Side-chain changes in a minibinder against a bacterial heme NO-binding domain

Target, a bacterial heme NO-binding domain-containing protein: MKGVIFNLLENLIIDKFGDEIMEEIYAEAHFSADVPPFVGPESYPDSDWFAMATLLSEKMNLPVDDLVYELGKYMFPVLADRYPVFLDNLRSPLEFLKSVNDIIHVEVAKLFEQSNPPLIKVEDVNHNKARLRYYSERKLCKLVEGLLDGVADYFGQKISYSHQQCMRDGARECILHLQFS

Starting binder, 68 residues: NEREEMFQFKLFILIMLFVFNPPSDEELHQIAMGLFAEAYGMSDEEVAELVRQFLEDFDEDIRDYRNR

Modelled complex:
């Protein structure tokens, strides 16, 4: 994983649980890399990220999946603060998801065109419904749910979603039915 | 400027792919090549430097967000 994903988790820990918890995690973690600090452009073993998440899960008595969800939800306002001009041209979570889908399948089509399952695809869009298909090799499926709720909060709309299937249950990909209100 | 707005939107898409599926270094580079190389006349090395600089900038944004 890139160091930015580690630094997002660190910011979440400090923001939601405090500096003392972050200090305890650094003292108790057995990192395989020479860390901290995590440098944004650098790459680190996935195991070091999960070491932080697992220690936080143990200390707070929360499932790792709930922390992964919170990370996804935390990310969107950070991104929105950097790109406000782009987001000001969008009026809904559905418009946002369509824009992401269109760029991915137009600009990077060759990389993902032959992928099965797809990294991400938005399908069956009508009035206020969509189907979101995605694949995550790291099984961080809860990031997507958290991100969707962060997007919903940003646009002042509600996204209801249900899993048709999930990689957490042994499926090859996650399929979410989305409804916007 | 529409060209600059699209460039910034593509940087946003690059970050969004981290959330959905944090890529390998090779995947990240190939995604960035797809978004930037032909559209903006960038070499392989220029795209790699763009990605590095972009990740440094996002790292700073993360730190700045905490201090709000």
């Amino acid at each position: 994983m890139k160091g930015v994903i580690f630094n997002l988790l660190e910011n979440l820990i400090i923001d939601k649980f405090g500096d003392e918890i972050m200090e305890e995690i650094y003292a108790e973690a057995h990192f395989s890399a020479d860390v901290p600090p995590f440098v944004g452009p650098e790459s680190y073993p996935d195991s070091d990220w999960f070491a932080m998440a697992t220690l936080l899960s143990e200390k707070m008595n929360l499932p790792v999946d709930d922390l992964v969800y919170e990370l996804g939800k935390y990310m969107f306002p950070v991104l929105a603060d950097r790109y406000p001009v782009f987001l000001d041209n969008l009026r809904s979570p559905l418009e946002f998801l369509k824009s992401v889908n269109d760029i991915i399948h137009v600009e990077v089509a060759k990389l993902f065109e032959q992928s099965n399952p797809p990294l991400i695809k938005v399908e069956d869009v009508n009035h206020n419904k969509a189907r979101l298909r995605y694949y995550s090799e790291r099984k961080l499926c809860k990031l997507v749910e958290g991100l969707l709720d962060g997007v919903a909060d940003y646009f002042g709309q509600k996204i209801s979603y249900s899993h048709q299937q999930c990689m957490r249950d042994g499926a090859r990909e996650c399929i979410l039915h989305l409804q916007f209100s | 400027n529409e060209r600059e707005e699209m460039f910034q939107f593509k940087l946003f898409i690059l970050i969004m792919l981290f959330v959905f599926n944090p890529p390998s270094d090779e995947e990240l580079h190939q995604i960035a090549m797809g978004l930037f190389a032909e559209a903006y006349g960038m070499s392989d090395e220029e795209v790699a430097e763009l990605v590095r600089q972009f990740l440094e900038d996002f790292d700073e944004d993360i730190r700045d967000y905490r201090n709000r």

The site was largely helical. The binder's first helix lay along a hydrophobic surface that included target Leu79, Phe96, Ile103 and Leu147. Its second helix reached target Lys2 and Leu111, and its third ran from target Pro41 past Val4 to Asn11 and Arg82. All structures and outcomes here were computed, and experiments might show something different. Each trial altered the best design so far, called the incumbent.

Trial 1 made the change F58R, and the modelled interaction became far weaker. In the third helix, binder Phe58 had rested against target Val4, Val78 and Leu79. The variant could not be placed reliably on the target, so its contacts were unknown, but burying a charge among those aliphatic side chains was probably costly.

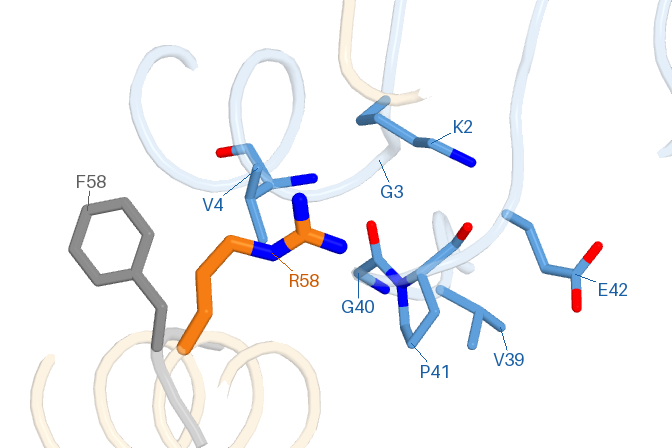
F58R overlaid on the incumbent's pose near target Val4 and Pro41, with the old side chain gray, the new one orange and target residues blue. The close-ups each come from a single predicted structure, whose polar contacts are dashed; some don't hold up in repeat predictions, and the text doesn't count them.

Trial 2 combined L55V and Y65K, which scored far below the incumbent. Both lay in the third helix, where binder Leu55 had touched target Lys2, Val4 and Pro41, and binder Tyr65 had met target Tyr74, Pro77 and Val78. No dependable complex emerged. The shorter side chain, the lost aromatic ring or both could have been responsible.

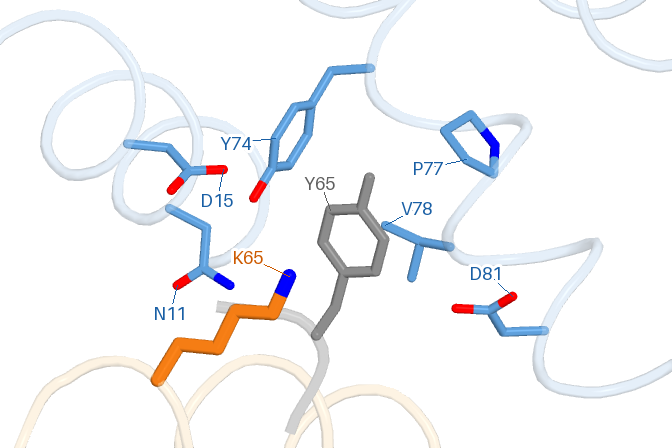
Y65K overlaid on the incumbent's pose beside target Tyr74, Pro77 and Val78.

In trial 3, F18V was predicted to be advantageous, and the variant became the incumbent. Valine kept this first-helix position's contacts with target Lys2 and Ile5. Elsewhere, binder Phe9 reached target Val100, binder Pro22 reached target Ile5, and the backbone of binder Phe20 gained a hydrogen bond to target Tyr134, while binder Leu17 lost target Ile104. A smaller side chain may have let the helix settle more comfortably.

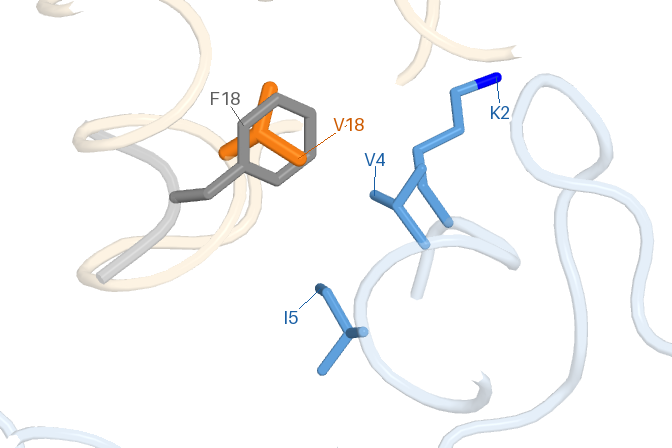
F18V beside target Lys2, Val4 and Ile5.

G34K, in trial 4, was predicted to be tolerated without benefit and was not kept. Binder Gly34, in the second helix, had only grazed target Glu107. Lysine lay against target Leu111, while binder Asn21 lost its packing with target Leu119. There was apparently room for a long side chain but little reward for one.

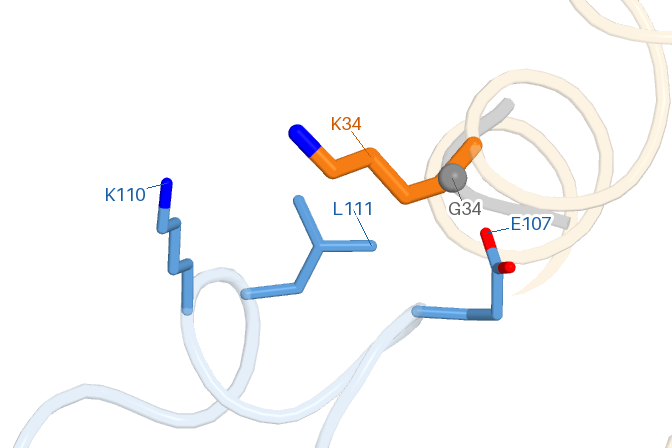
G34K near target Glu107, Lys110 and Leu111.

Trial 5 tested L55K, with a strongly negative predicted effect. Binder Leu55 had fitted against target Lys2, Val4 and Pro41, whereas the lysine variant had no trustworthy placement. This single change showed that position 55 was sensitive in its own right, plausibly because a positive charge suited neither the nonpolar patch nor the nearby target lysine.

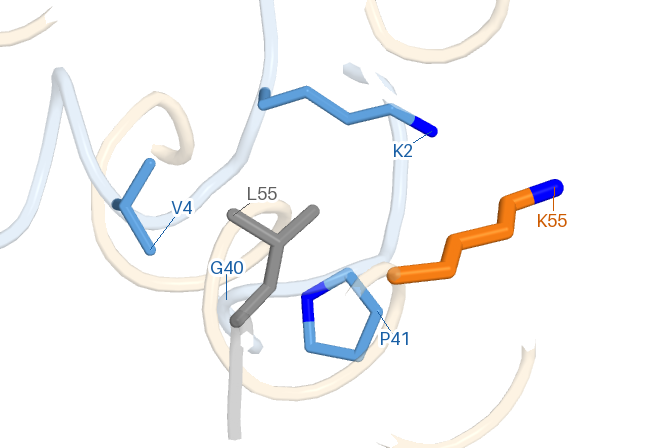
L55K overlaid on the incumbent's pose among target Lys2, Val4 and Pro41.

With V19I in trial 6, the design scored about level with the incumbent, which stayed. Both valine and isoleucine touched target Leu8 and Met75 from the first helix, so the extra carbon found no new partner.

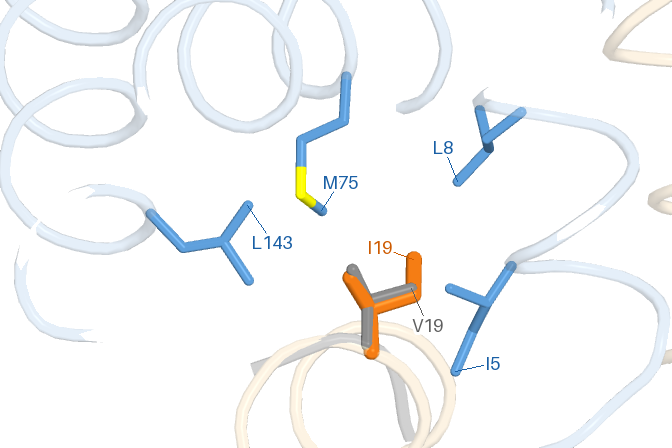
V19I with target Ile5, Leu8, Met75 and Leu143.

Trial 7 paired L35I with L55A and was expected to reduce affinity sharply. Binder Leu35, in the second helix, had contacted target Glu107 and Val108, and binder Leu55 had covered the patch around target Val4 and Pro41. The variant's binding arrangement was uncertain. Alanine probably left that patch poorly filled, consistent with the other replacements of binder Leu55, although a branched isoleucine at position 35 could also have contributed.

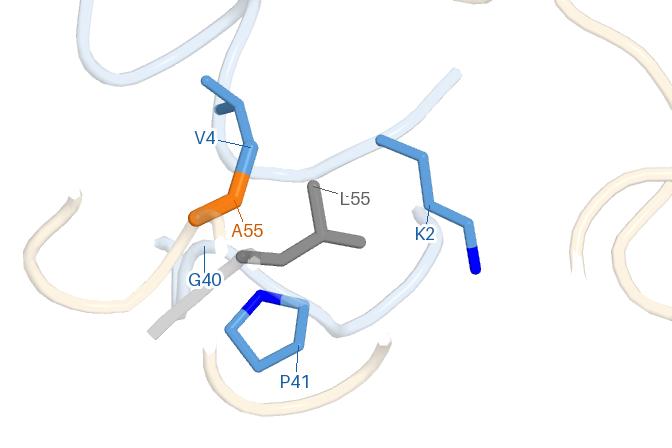
L55A near target Lys2, Val4, Gly40 and Pro41.

In trial 8, D25Q was predicted to be severely damaging. Binder Asp25, early in the second helix, had formed a salt bridge with target Lys2 and a hydrogen bond with target Ser43. Glutamine can form hydrogen bonds but is longer and uncharged. Loss of the charge pair was therefore a likely cause, though there was no reliable model of the variant complex to check.

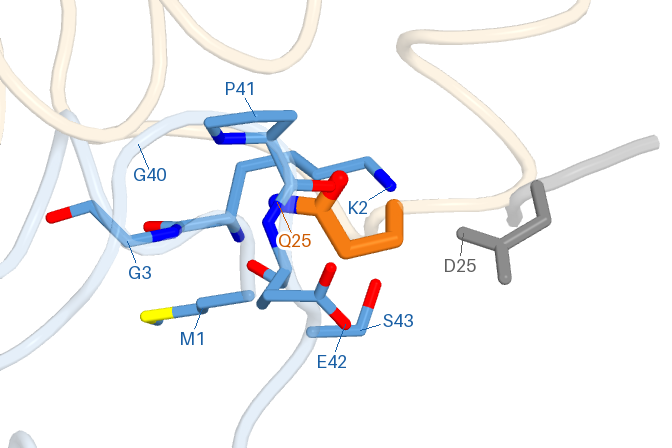
D25Q overlaid on the incumbent's pose near target Lys2 and Ser43.

Trial 9 brought V19T and R52E together, leaving the modelled interaction essentially unchanged, and neither was retained. Binder Thr19, similar in shape to valine, still met target Leu8 and Met75. In the third helix, binder Glu52 leaned on target Pro41 as arginine had, suggesting that this contact depended little on charge.

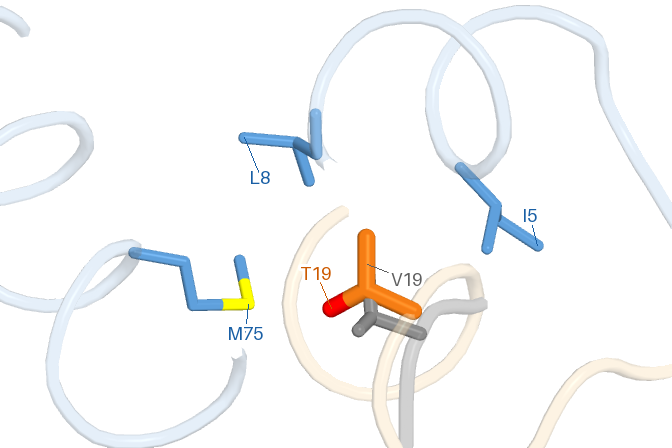
V19T beside target Ile5, Leu8 and Met75.

The predicted effect of L28M in trial 10 was neutral, so the incumbent stood. Binder Leu28, in the second helix, by then made only glancing contact with target Lys2. The longer, flexible methionine rested against that lysine more fully, with no evident benefit.

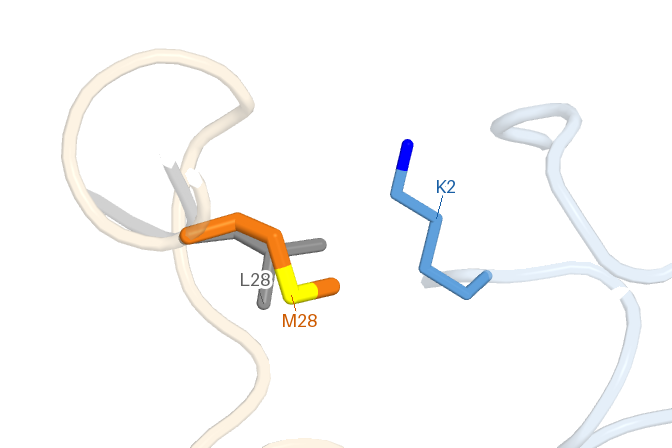
L28M next to target Lys2.

Trial 11 introduced E56L and D61A in the third helix. The modelled interaction grew stronger, and both were carried forward. Binder Leu56 touched target Pro41 as glutamate had, offering the ring a more hydrophobic partner. Binder Ala61 stayed against target Arg82 but gave up the aspartate's salt bridge. Binder Phe9 and Glu27 gained contacts with target Phe96 and Phe112, respectively, while binder Gln8 and Leu55 lost theirs with target Tyr83 and Lys2. This trial alone could not divide the credit.

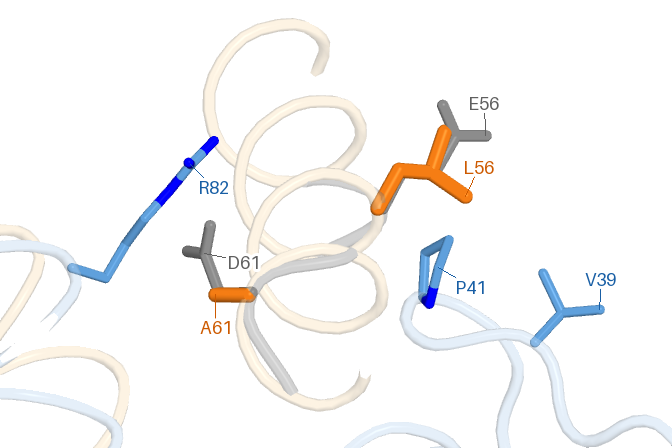
D61A and E56L with target Val39, Pro41 and Arg82.

In trial 12, F12M scored about the same as the incumbent and was set aside. Binder Phe12, in the first helix, had sat among target Phe76, Leu79, Leu87 and Phe96. Methionine exchanged target Phe76 for Tyr83 and kept the rest, while binder Val18, Phe20 and Asn21 lost some contacts. A flexible hydrophobic chain seemed able to stand in for the ring.

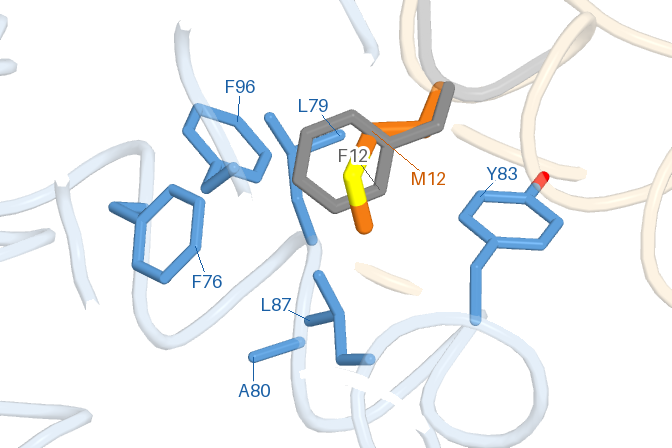
F12M among target Phe76, Leu79, Tyr83, Leu87 and Phe96.

F20L, in trial 13, was expected to enhance affinity and joined the incumbent. Near the end of the first helix, binder Phe20 had touched target Met75, Ile120, Leu143 and Leu147. Leucine kept the contacts with both target leucines and the backbone hydrogen bond to target Tyr134. The backbone bond to target Ser136 disappeared, but binder Asn21 bonded to that serine instead, and binder Glu27 left target Phe112. The gain may have reflected an easier fit, since the side chain itself reached fewer partners.

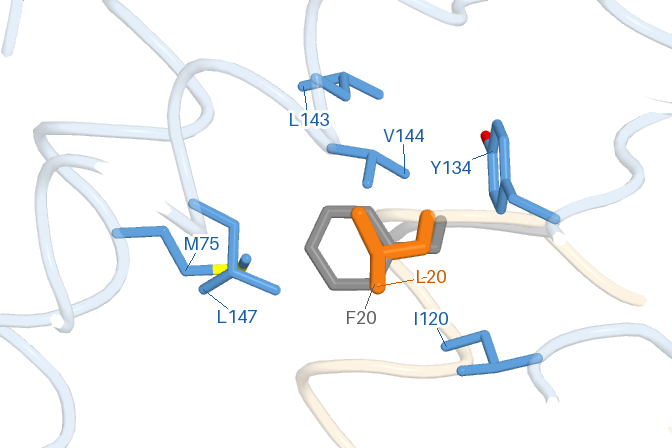
F20L with target Met75, Ile120, Tyr134, Leu143 and Leu147.

Trial 14 combined P22I and G34R, with no appreciable predicted effect, and neither was adopted. In the loop after the first helix, binder Ile22 reproduced proline's contacts with target Met1, Ile5 and Arg138, including the backbone hydrogen bond to that arginine. Binder Arg34 lay on target Leu111, which glycine had scarcely reached. Gains elsewhere, such as binder Met16 meeting target Leu147, may have offset losses that included the salt bridge from binder Lys10 to target Glu107.

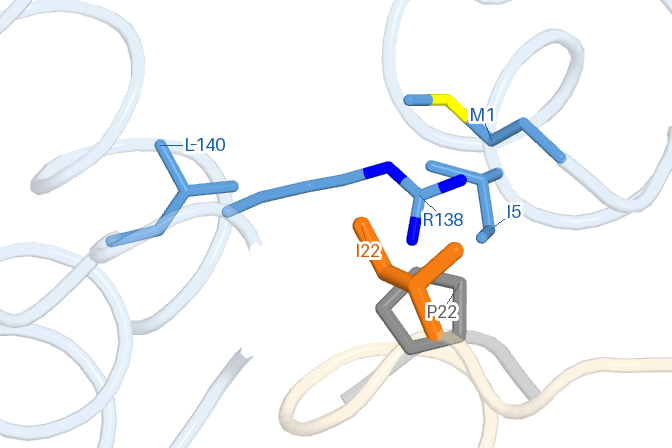
P22I near target Met1, Ile5 and Arg138.

In trial 15, I15N with P22G scored above the incumbent and replaced it. Binder Asn15, in the first helix, touched target Leu79 as isoleucine had, while binder Gly22 gave up proline's contacts and merely brushed target Arg138. These local contacts did not explain the gain. Binder Gln8, Leu11 and Phe12 all picked up target Tyr83, although binder Met16, Leu17 and Asn21 lost interactions. A more flexible loop may have let the helix shift, but neither change was tested alone.

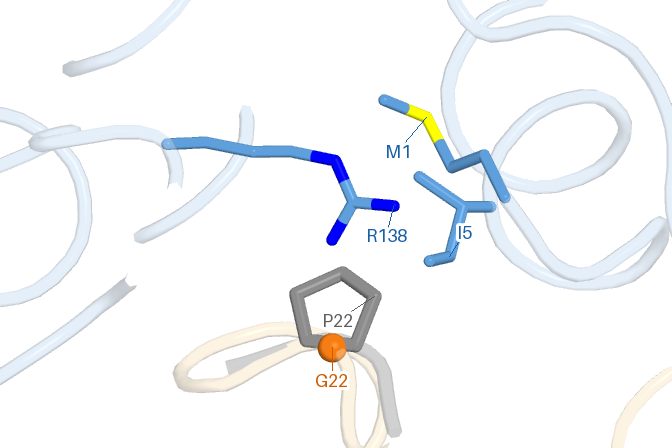
P22G near target Met1, Ile5 and Arg138.

Trial 16 restored aspartate with A61D. The predicted effect was negative, so alanine stayed. Both residues touched target Arg82, and aspartate also recovered the salt bridge. Binder Glu60 and Asp64 already paired with that arginine in the incumbent, so another acid may have crowded like charges, and aspartate also favors a helix less than alanine does. The result suggested that D61A had contributed in trial 11.

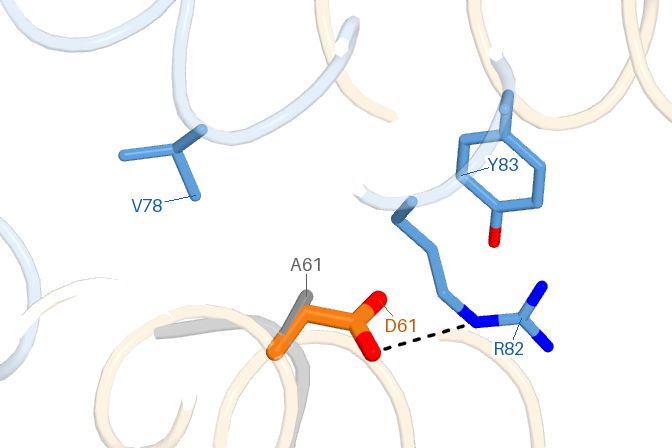
A61D beside target Val78, Arg82 and Tyr83.

The best design was the incumbent from trial 15, carrying I15N, F18V, F20L, P22G, E56L and D61A. It scored far above the starting binder, and its interface was predicted with confidence.

Its sequence: NEREEMFQFKLFILNMLVVLNGPSDEELHQIAMGLFAEAYGMSDEEVAELVRQFLLDFDEAIRDYRNR

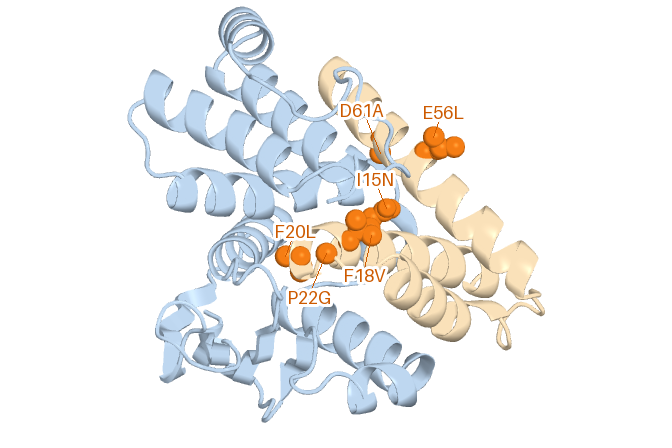
The whole final complex, with the target pale blue, the binder pale orange and side chains that differ from the start as orange spheres.

Against this target, the predictions favored a largely hydrophobic first helix, with binder Phe9, Phe12, Ile13 and Met16 covering the surface around target Leu79, Phe96, Val100 and Ile103. Toward its end, valine at binder position 18 and leucine at 20 were preferred to phenylalanine, and binder Asn15 and Gly22 were favored as a pair. Methionine at binder position 12 and the alternatives tried at 19, 28, 34 and 52 made little difference.

On the other helices, the predictions favored aspartate at binder position 25, facing target Lys2, and leucine at 55 and phenylalanine at 58 around target Val4. Binder Leu35, Leu56 and Tyr65 were reasonable to keep, though each was changed only alongside another residue. Alanine was preferred at binder position 61 even at the cost of a salt bridge. The changes most clearly disfavored were a positive charge at binder position 55 or 58, combinations that shortened Leu55, and a neutral glutamine in place of Asp25.